Shaping a minibinder for an archaeal VapC toxin

The target is a type II toxin-antitoxin system VapC family toxin from a Candidatus Bathyarchaeota archaeon: MDAMRLVDADILSYALFRKHDAHPYCWPLLQNAIHGRISVAIATVSMLEAYHALVEDYMVERDEAFRKLDALARSRRIKFLPMTIDIARKAIEVAKIHEVRSFDANLVASAETNGISVIMSNDKHVARLCRERGLILENPIPEEVTKKMRL

The starting binder has 71 residues: MTLYEALLNFEEDDYDTLFELIDADPEAFEVIKEAAPSISPEKRRIAASFLELAAGAYDGDDPEVRAFARQ

Backbone model:
């Protein structure tokens, strides 16, 4: 497990919501990162997006969502990528060029600025953006499970 | 180092190691409860949050764990 992976908010939310069909495939990513078995980065904005998804999409109790994300944030083995004005400027340019949502552009801009070539996400818009930017998209969730999630 | 010893002595530099010990121990909740009277309220809350994070990987719906984490 040599290459660092930037983990998108959707994967984070699945990893932290035990009842999600994707949880068994996403949680090992964070678990292994905290154990130091793989190299993971997380954009700090993605932590906020994951909080929103846990509370608003999955109805996880607010204090529980907070405690899990706060615990994750205490890891020194996970590389947390701060939002900077230089990343924001790059993300705006990416969003303009590729006509994508600003948060998807921010994820890619964060990866590029930090020398990360692999993004982990289940989002098809992120997958397209990775192809257009020459980044590698990895989805830890098996296709049969993603089909079930769409139903 | 044992989970009990880690709970009595951990600092910020030890968070990943503490998580590893909690995550690896199927009796981690019992050990945390045993250590709780001997550690600060802040350290209890941190250990509980690590237990709740780890329990999400196995069986995180235990109402006793959730109630403990809220303290």
């Amino acid at each position: 497990m040599d290459a660092m992976r930037l983990v998108d908010a959707d994967i984070l939310s699945y990893a932290l919501f035990r009842k999600h069909d994707a949880h068994p495939y996403c949680w090992p990513l964070l678990q292994n990162a905290i154990h130091g078995r793989i190299s993971v980065a997380i954009a700090t904005v993605s932590m906020l997006e994951a909080y929103h998804a846990l509370v608003e999409d999955y109805m996880v109790e607010r204090d529980e969502a907070f405690r899990k994300l706060d615990a994750l944030a205490r890891s020194r083995r996970i590389k947390f990528l701060p939002m900077t004005i230089d990343i924001a400027r790059k993300a705006i340019e990416v969003a303009k060029i590729h006509e994508v949502r600003s948060f998807d552009a921010n994820l890619v801009a964060s990866a590029e600025t930090n020398g990360i070539s692999v993004i982990m996400s289940n989002d098809k818009h992120v997958a397209r953006l990775c192809r257009e930017r020459g980044l590698i998209l990895e989805n830890p969730i098996p296709e049969e499970v993603t089909k079930k999630m769409r139903l | 180092m044992t989970l009990y010893e880690a709970l009595l002595n951990f600092e910020e530099d030890d968070y990943d190691t503490l998580f590893e010990l909690i995550d690896a121990d199927p009796e981690a909740f019992e050990v945390i409860k045993e250590a709780a009277p001997s550690i600060s309220p802040e350290k209890r809350r941190i250990a509980a949050s690590f237990l709740e994070l780890a329990a999400g990987a196995y069986d995180g719906d235990d109402p006793e764990v959730r109630a403990f984490a809220r303290q």

The site combines a nonpolar patch around target W27, I34 and A71 with many basic residues, including R18, R67, R74, R76 and R77. The binder meets it mainly through helices 2 and 4, with further contacts from a loop and helix 5. All structures and binding outcomes here come from a model, and none has been measured.

1. Is D23M/G56R/A69S bad news for binding? Binder D23 hydrogen-bonds to target Q31 and H35, the G56 backbone bonds to target H23, and A69 rests against target R67. Yes, the prediction is far worse than for the start, our running best. No reliable pose emerges, though methionine presumably cannot replace the aspartate's hydrogen bonds.

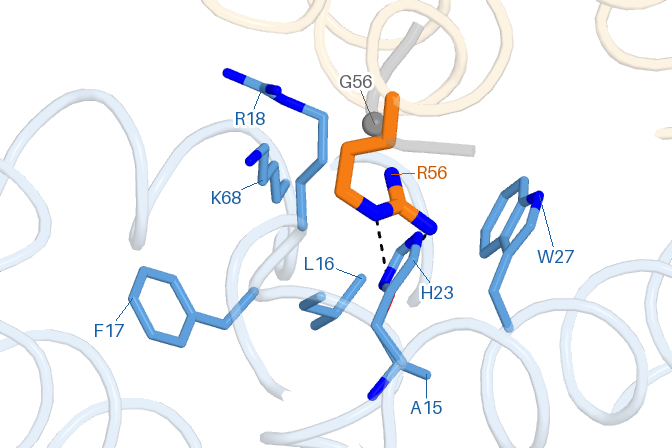
G56R near target R18, H23 and W27, with the old side chain gray, the new one orange and target residues blue. In every panel, a dashed line is a polar contact in that particular model; some don't hold up in repeat predictions, and the text doesn't count them.

2. How does Y15L/E20L/R70E compare with the running best? Binder Y15 lies along target R74 and hydrogen-bonds to it, E20 meets target H35 and pairs with R77, and R70 sits near the like-charged target R67. It is predicted to underperform badly. Its placement is uncertain, but two leucines remove polar partners for target arginines, a plausible cost.

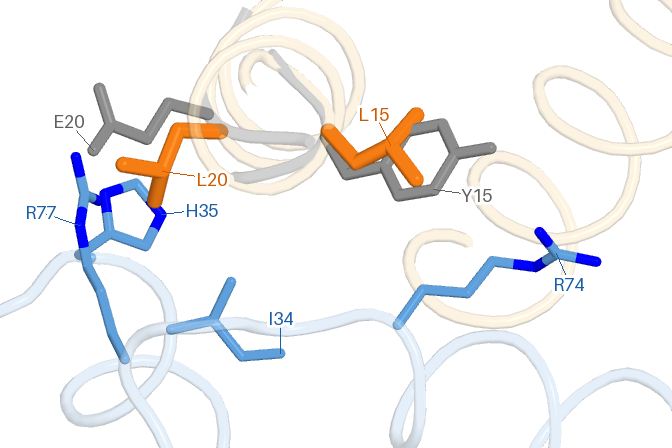
E20L and Y15L, overlaid on the earlier pose, with target H35, R74 and R77.

3. What is D13E/A55G/Y58I likely to do to binding? Binder D13 forms a salt bridge with target R76, while in the loop A55 grazes target R18 and the Y58 backbone bonds to it. Likely enhance it, and this candidate becomes the running best. The new residues hardly touch the target, but binder A54 and D61 now engage target R18. The loop may settle more favorably, though no single replacement can take the credit.

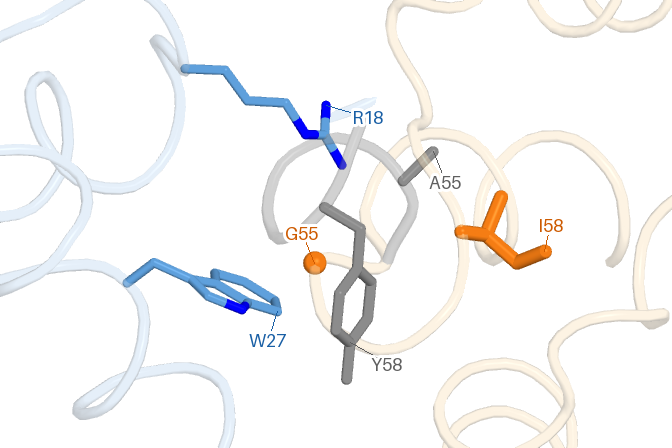
A55G and Y58I beside target R18 and W27, with the two binders superimposed.

4. Is E12R/Y15I/I46A bad news? Binder E12 now only brushes target R76, while Y15 and I46 both lean on target R74. Yes, predicted binding falls sharply. I15 keeps contact but lacks the hydrogen bond, and A46 scarcely reaches R74. Thinning the cover around this arginine from two sides is a likely cause.

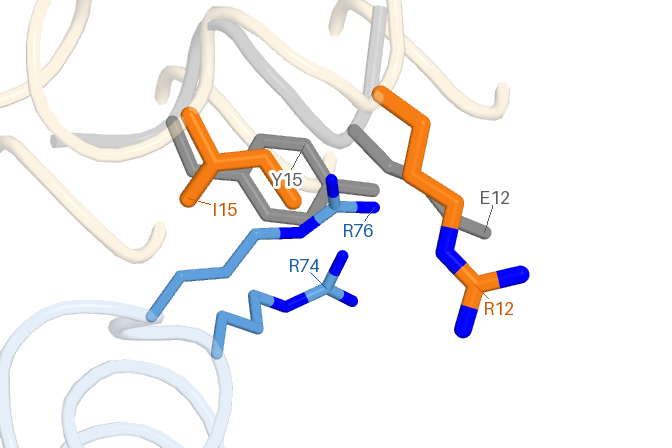
Y15I and E12R with target R74 and R76.

5. How does E12V/E20D/D59P measure up? Binder E12 and D59 skim target R76 and R18 respectively, and E20 contacts target H35 and R77. It probably underperforms the running best. D20 keeps the salt bridge and adds a hydrogen bond to H35, but binder D16 loses target S75 and F19 loses target W27. The shorter acid may pull helix 2 out of position.

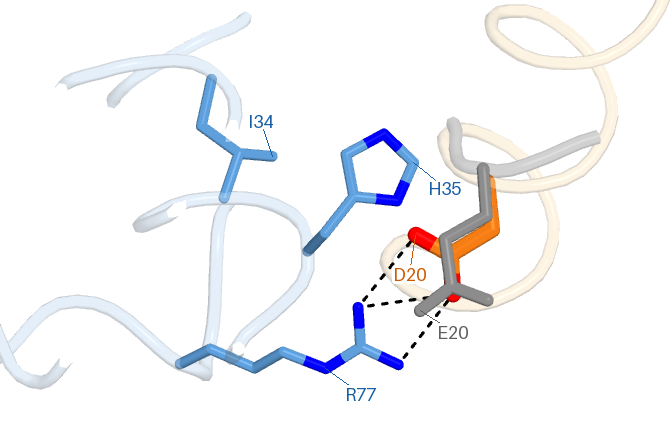
E20D with target I34, H35 and R77.

6. What should we expect from Y15R/E20A/L53I? Binder Y15 holds target R74, E20 pairs with target R77, and L53 nestles among target W27, A71 and L72. Much weaker predicted binding, with no dependable pose. Putting a positive charge beside R74 while removing the acid beside R77 probably suits this basic surface poorly.

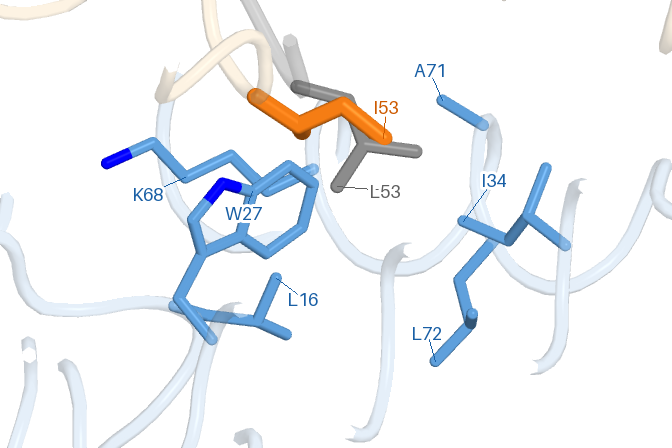
L53I among target W27, I34, A71 and L72.

7. Does N9Q/F19Y/D23E spell trouble? Binder N9 has no lasting target contact, F19 lies against target W27, I34 and H35, and D23 bonds to target Q31 and H35. Yes, the prediction is worse. E23 keeps both hydrogen bonds, but Y19 retains only I34, and binder D16 lets go of target S75. The added hydroxyl or the longer acid may disturb a close fit.

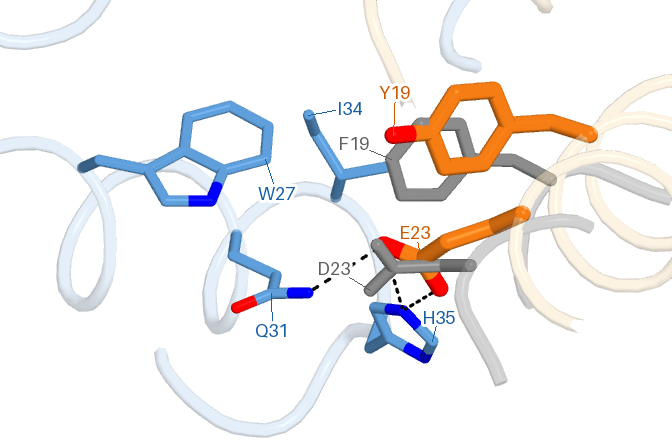
F19Y and D23E with target W27, Q31, I34 and H35.

8. Where does Y15W/E52S/A54N stand against the running best? Binder Y15 bonds to target R74, E52 forms a salt bridge with target R67, and the backbones of E52 and A54 bond to target R18. Far below it in the prediction. W15 hardly meets R74, S52 hardly meets R67, and N54 only grazes R18 and W27. Loosening several arginine contacts together probably accounts for it.

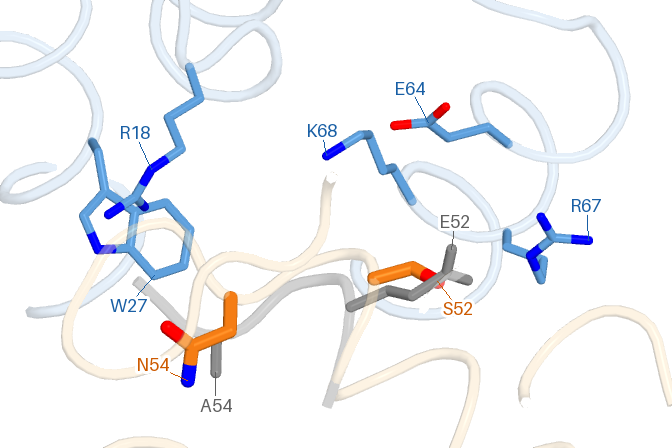
E52S and A54N near target R18, W27 and R67.

9. What might E13K/D61S/R70E do? Binder D61 forms salt bridges with target R18 and K68, while E13 skims target R76 and R70 skims target E61 and R67. Likely diminish binding. S61 gives up both bridges, and E70 gains one with R67 but lands near the acidic target E61 and D63. The exchange of charges seems unfavorable overall.

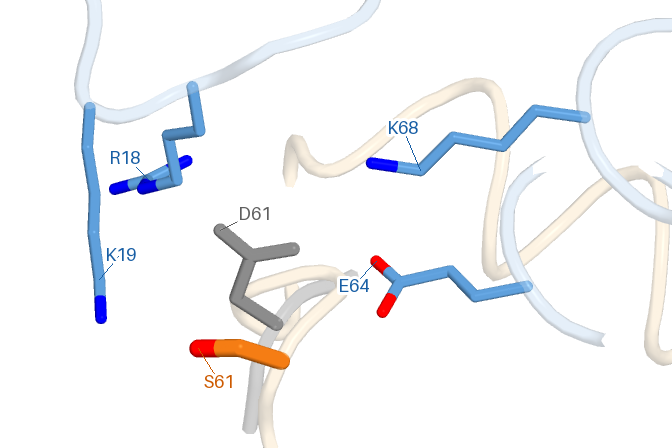
D61S with target R18, K19, E64 and K68.

10. Is E13H/S49M/F50R bad news? Binder E13 lightly touches target R76, S49 lightly touches target R67 and A71, and F50 presses against target A71 and R74. Yes, the predicted loss is large, and the model cannot place the binder with confidence. Trading a nonpolar ring for a positive charge beside R74 is a reasonable suspect.

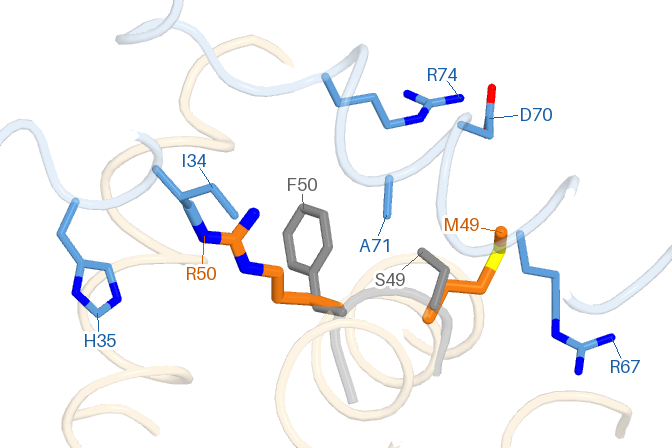
F50R and S49M near target R67, D70, A71 and R74.

11. How does D16N/F50W/A69Y compare? Binder D16 sits against target I34 and R77 and hydrogen-bonds to S75 and the R76 backbone; F50 meets target A71 and R74, and A69 meets target R67. It probably falls far short of the running best. No trustworthy pose shows why, though both the lost charge and the added bulk could matter.

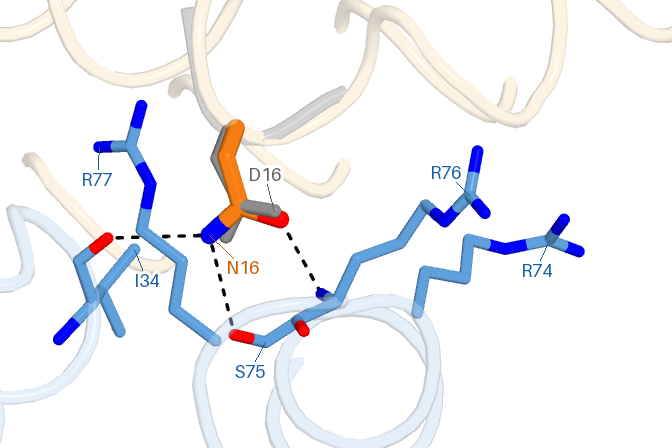
D16N with target I34, S75, R76 and R77.

12. What is E52Y/G55A/I58D likely to do? Binder E52 pairs with target R67 and bonds through its backbone to target R18, which G55 and I58 only brush. Likely weaken binding. Y52 lies against target E64 and R67, A55 has no stable contact, and the D58 backbone bonds to R18. Binder D61 loses contacts with target R18 and K68, so an altered loop may be responsible.

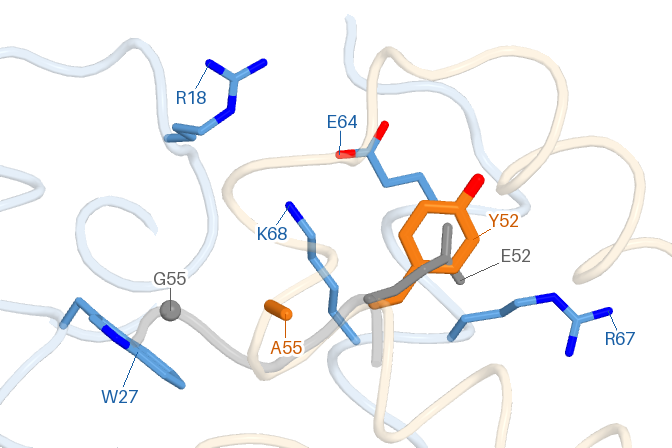
E52Y and G55A near target R18, W27, E64 and R67.

13. Is E12D/R45F/D59W harmful? Binder R45 has no persistent target contact, and E12 and D59 just graze target R76 and R18 respectively. Yes, predicted binding declines. F45 finds target F66 and R67, but W59 finds no steady partner, and salt bridges from binder D61 to target K68 and binder R66 to target E64 disappear. The new ring contact apparently does not compensate.

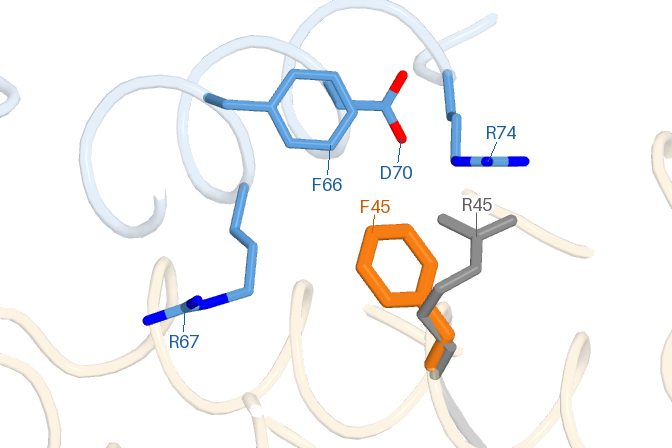
R45F with target F66, R67, D70 and R74.

14. How does A48V/S49N/E52Y fare? On binder helix 4, A48 has no regular target contact, S49 skims target R67 and A71, and E52 engages target R18 and R67. It probably outperforms the running best, and takes its place. N49 hydrogen-bonds to target R67 and D70, Y52 rests on E64 and R67, and V48 brushes R67. An amide can both donate and accept hydrogen bonds, which may suit these opposite charges. Since E52Y also appears in candidate 12, its effect seems to depend on the accompanying replacements.

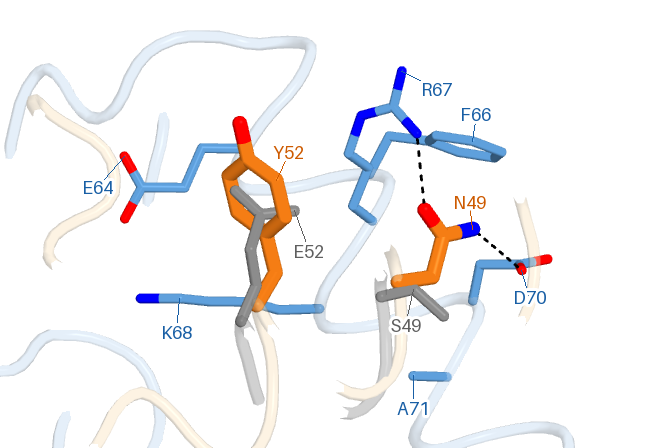
E52Y and S49N with target E64, R67 and D70.

15. What would N49T/F50L/Y52V do to binding? Binder N49 bridges target R67 and D70, F50 covers target A71 and R74, and Y52 lies against target E64 and R67. Likely diminish it greatly. The pose is unresolved, but all three side chains shrink, which probably leaves helix 4 with too little reach.

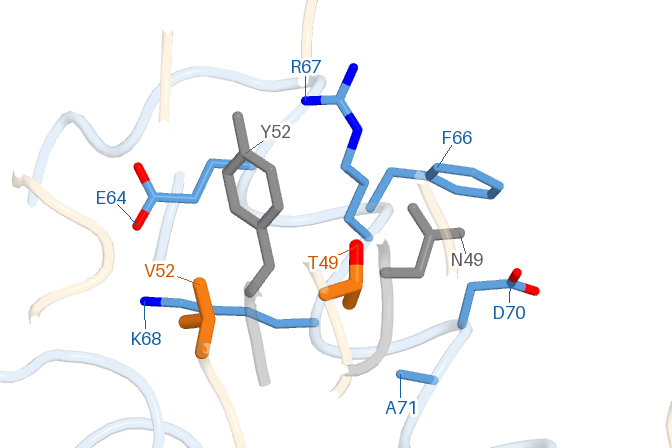
N49T and Y52V near target E64, R67 and D70.

16. Is R45P/L53F/A54I bad news? Binder R45 grazes target R67, A54 grazes target W27, and L53 fits among target W27, A71 and L72. Yes, the prediction is much worse. F53 additionally reaches target L16, L30, I34 and K68, while I54 stays marginal and P45 makes no lasting contact. The contacts do not explain the drop; crowding or a proline-distorted helix might.

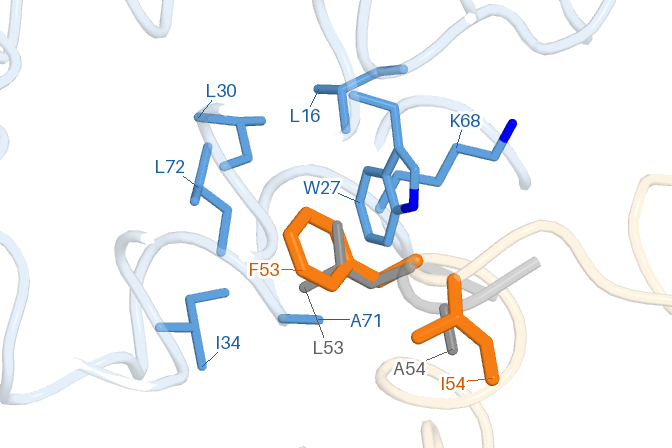
L53F and A54I among target L16, W27, I34, A71 and L72.

17. How does Y15F/R66K/R70Y compare with the running best? Binder Y15 contacts and hydrogen-bonds to target R74, while R66 brushes target E61 and R70 forms a salt bridge with it. It probably matches the running best, which stays. F15 still lies on R74, K66 pairs with E61, and Y70 bonds to target D63. The ring at position 15 may matter more than its hydroxyl, although the other replacements could mask a loss.

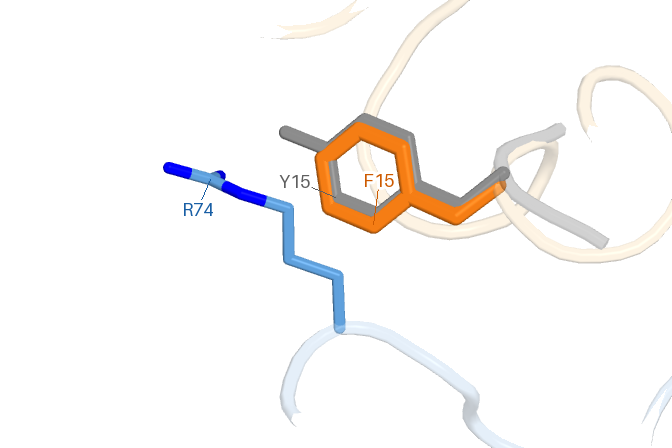
Y15F against target R74.

18. What is F19I/I46Q/N49D likely to do? Binder F19 spans target W27, I34 and H35, I46 leans on target R74, and N49 bonds to target R67 and D70. Likely reduce binding substantially. I19 keeps only I34, Q46 hardly reaches R74, and binder Y15 loses its bond to that arginine. D49 pairs with R67 but faces the like-charged D70. Lost packing and repulsion may both contribute.

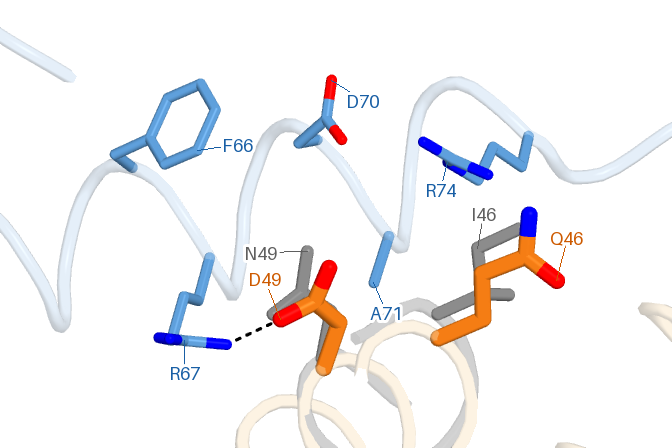
N49D and I46Q with target R67, D70 and R74.

19. Is D16R/F19V/D23Y bad news? Binder D16 grips target S75 through R77, F19 covers target W27, I34 and H35, and D23 bonds to target Q31 and H35. Yes, predicted binding is far poorer, and no convincing pose remains. An arginine facing the basic loop, a smaller nonpolar side chain and a bulky ring at position 23 could each unseat helix 2.

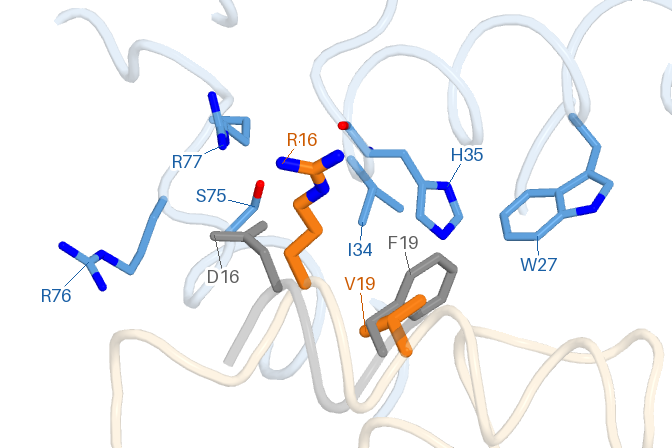
D16R and F19V near target W27, I34, H35 and R77.

The best design overall is candidate 14, which carries D13E/A55G/Y58I and A48V/S49N/E52Y. It is predicted to bind far better than the start, with a confidently modelled interface.

Its sequence is: MTLYEALLNFEEEDYDTLFELIDADPEAFEVIKEAAPSISPEKRRIAVNFLYLAGGAIDGDDPEVRAFARQ

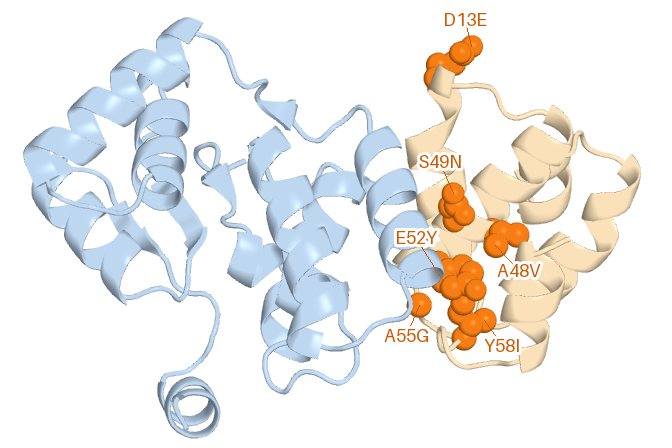
The final complex, with the target pale blue, the binder pale orange and side chains that differ from the start as orange spheres.

So what does this target want? Because replacements come in groups, each preference is an inference. On binder helix 2, the predictions favor tyrosine or phenylalanine at 15 against target R74, phenylalanine at 19 over target W27, I34 and H35, and acids at 16, 20 and 23 facing target S75, R77, Q31 and H35. On helix 4, they favor nonpolar I46 and F50 beside target R74, leucine at 53 among target W27, A71 and L72, and asparagine at 49 between target R67 and D70, accompanied by Y52. In the binder's loop, they favor G55 with I58, and acids at 59 and 61 near target R18 and K19.

The predictions argue against placing positive charges beside the target's arginines, removing the rings at binder positions 15, 19 and 50, or enlarging side chains that already fit, since extra contacts alone do not ensure better modelled binding.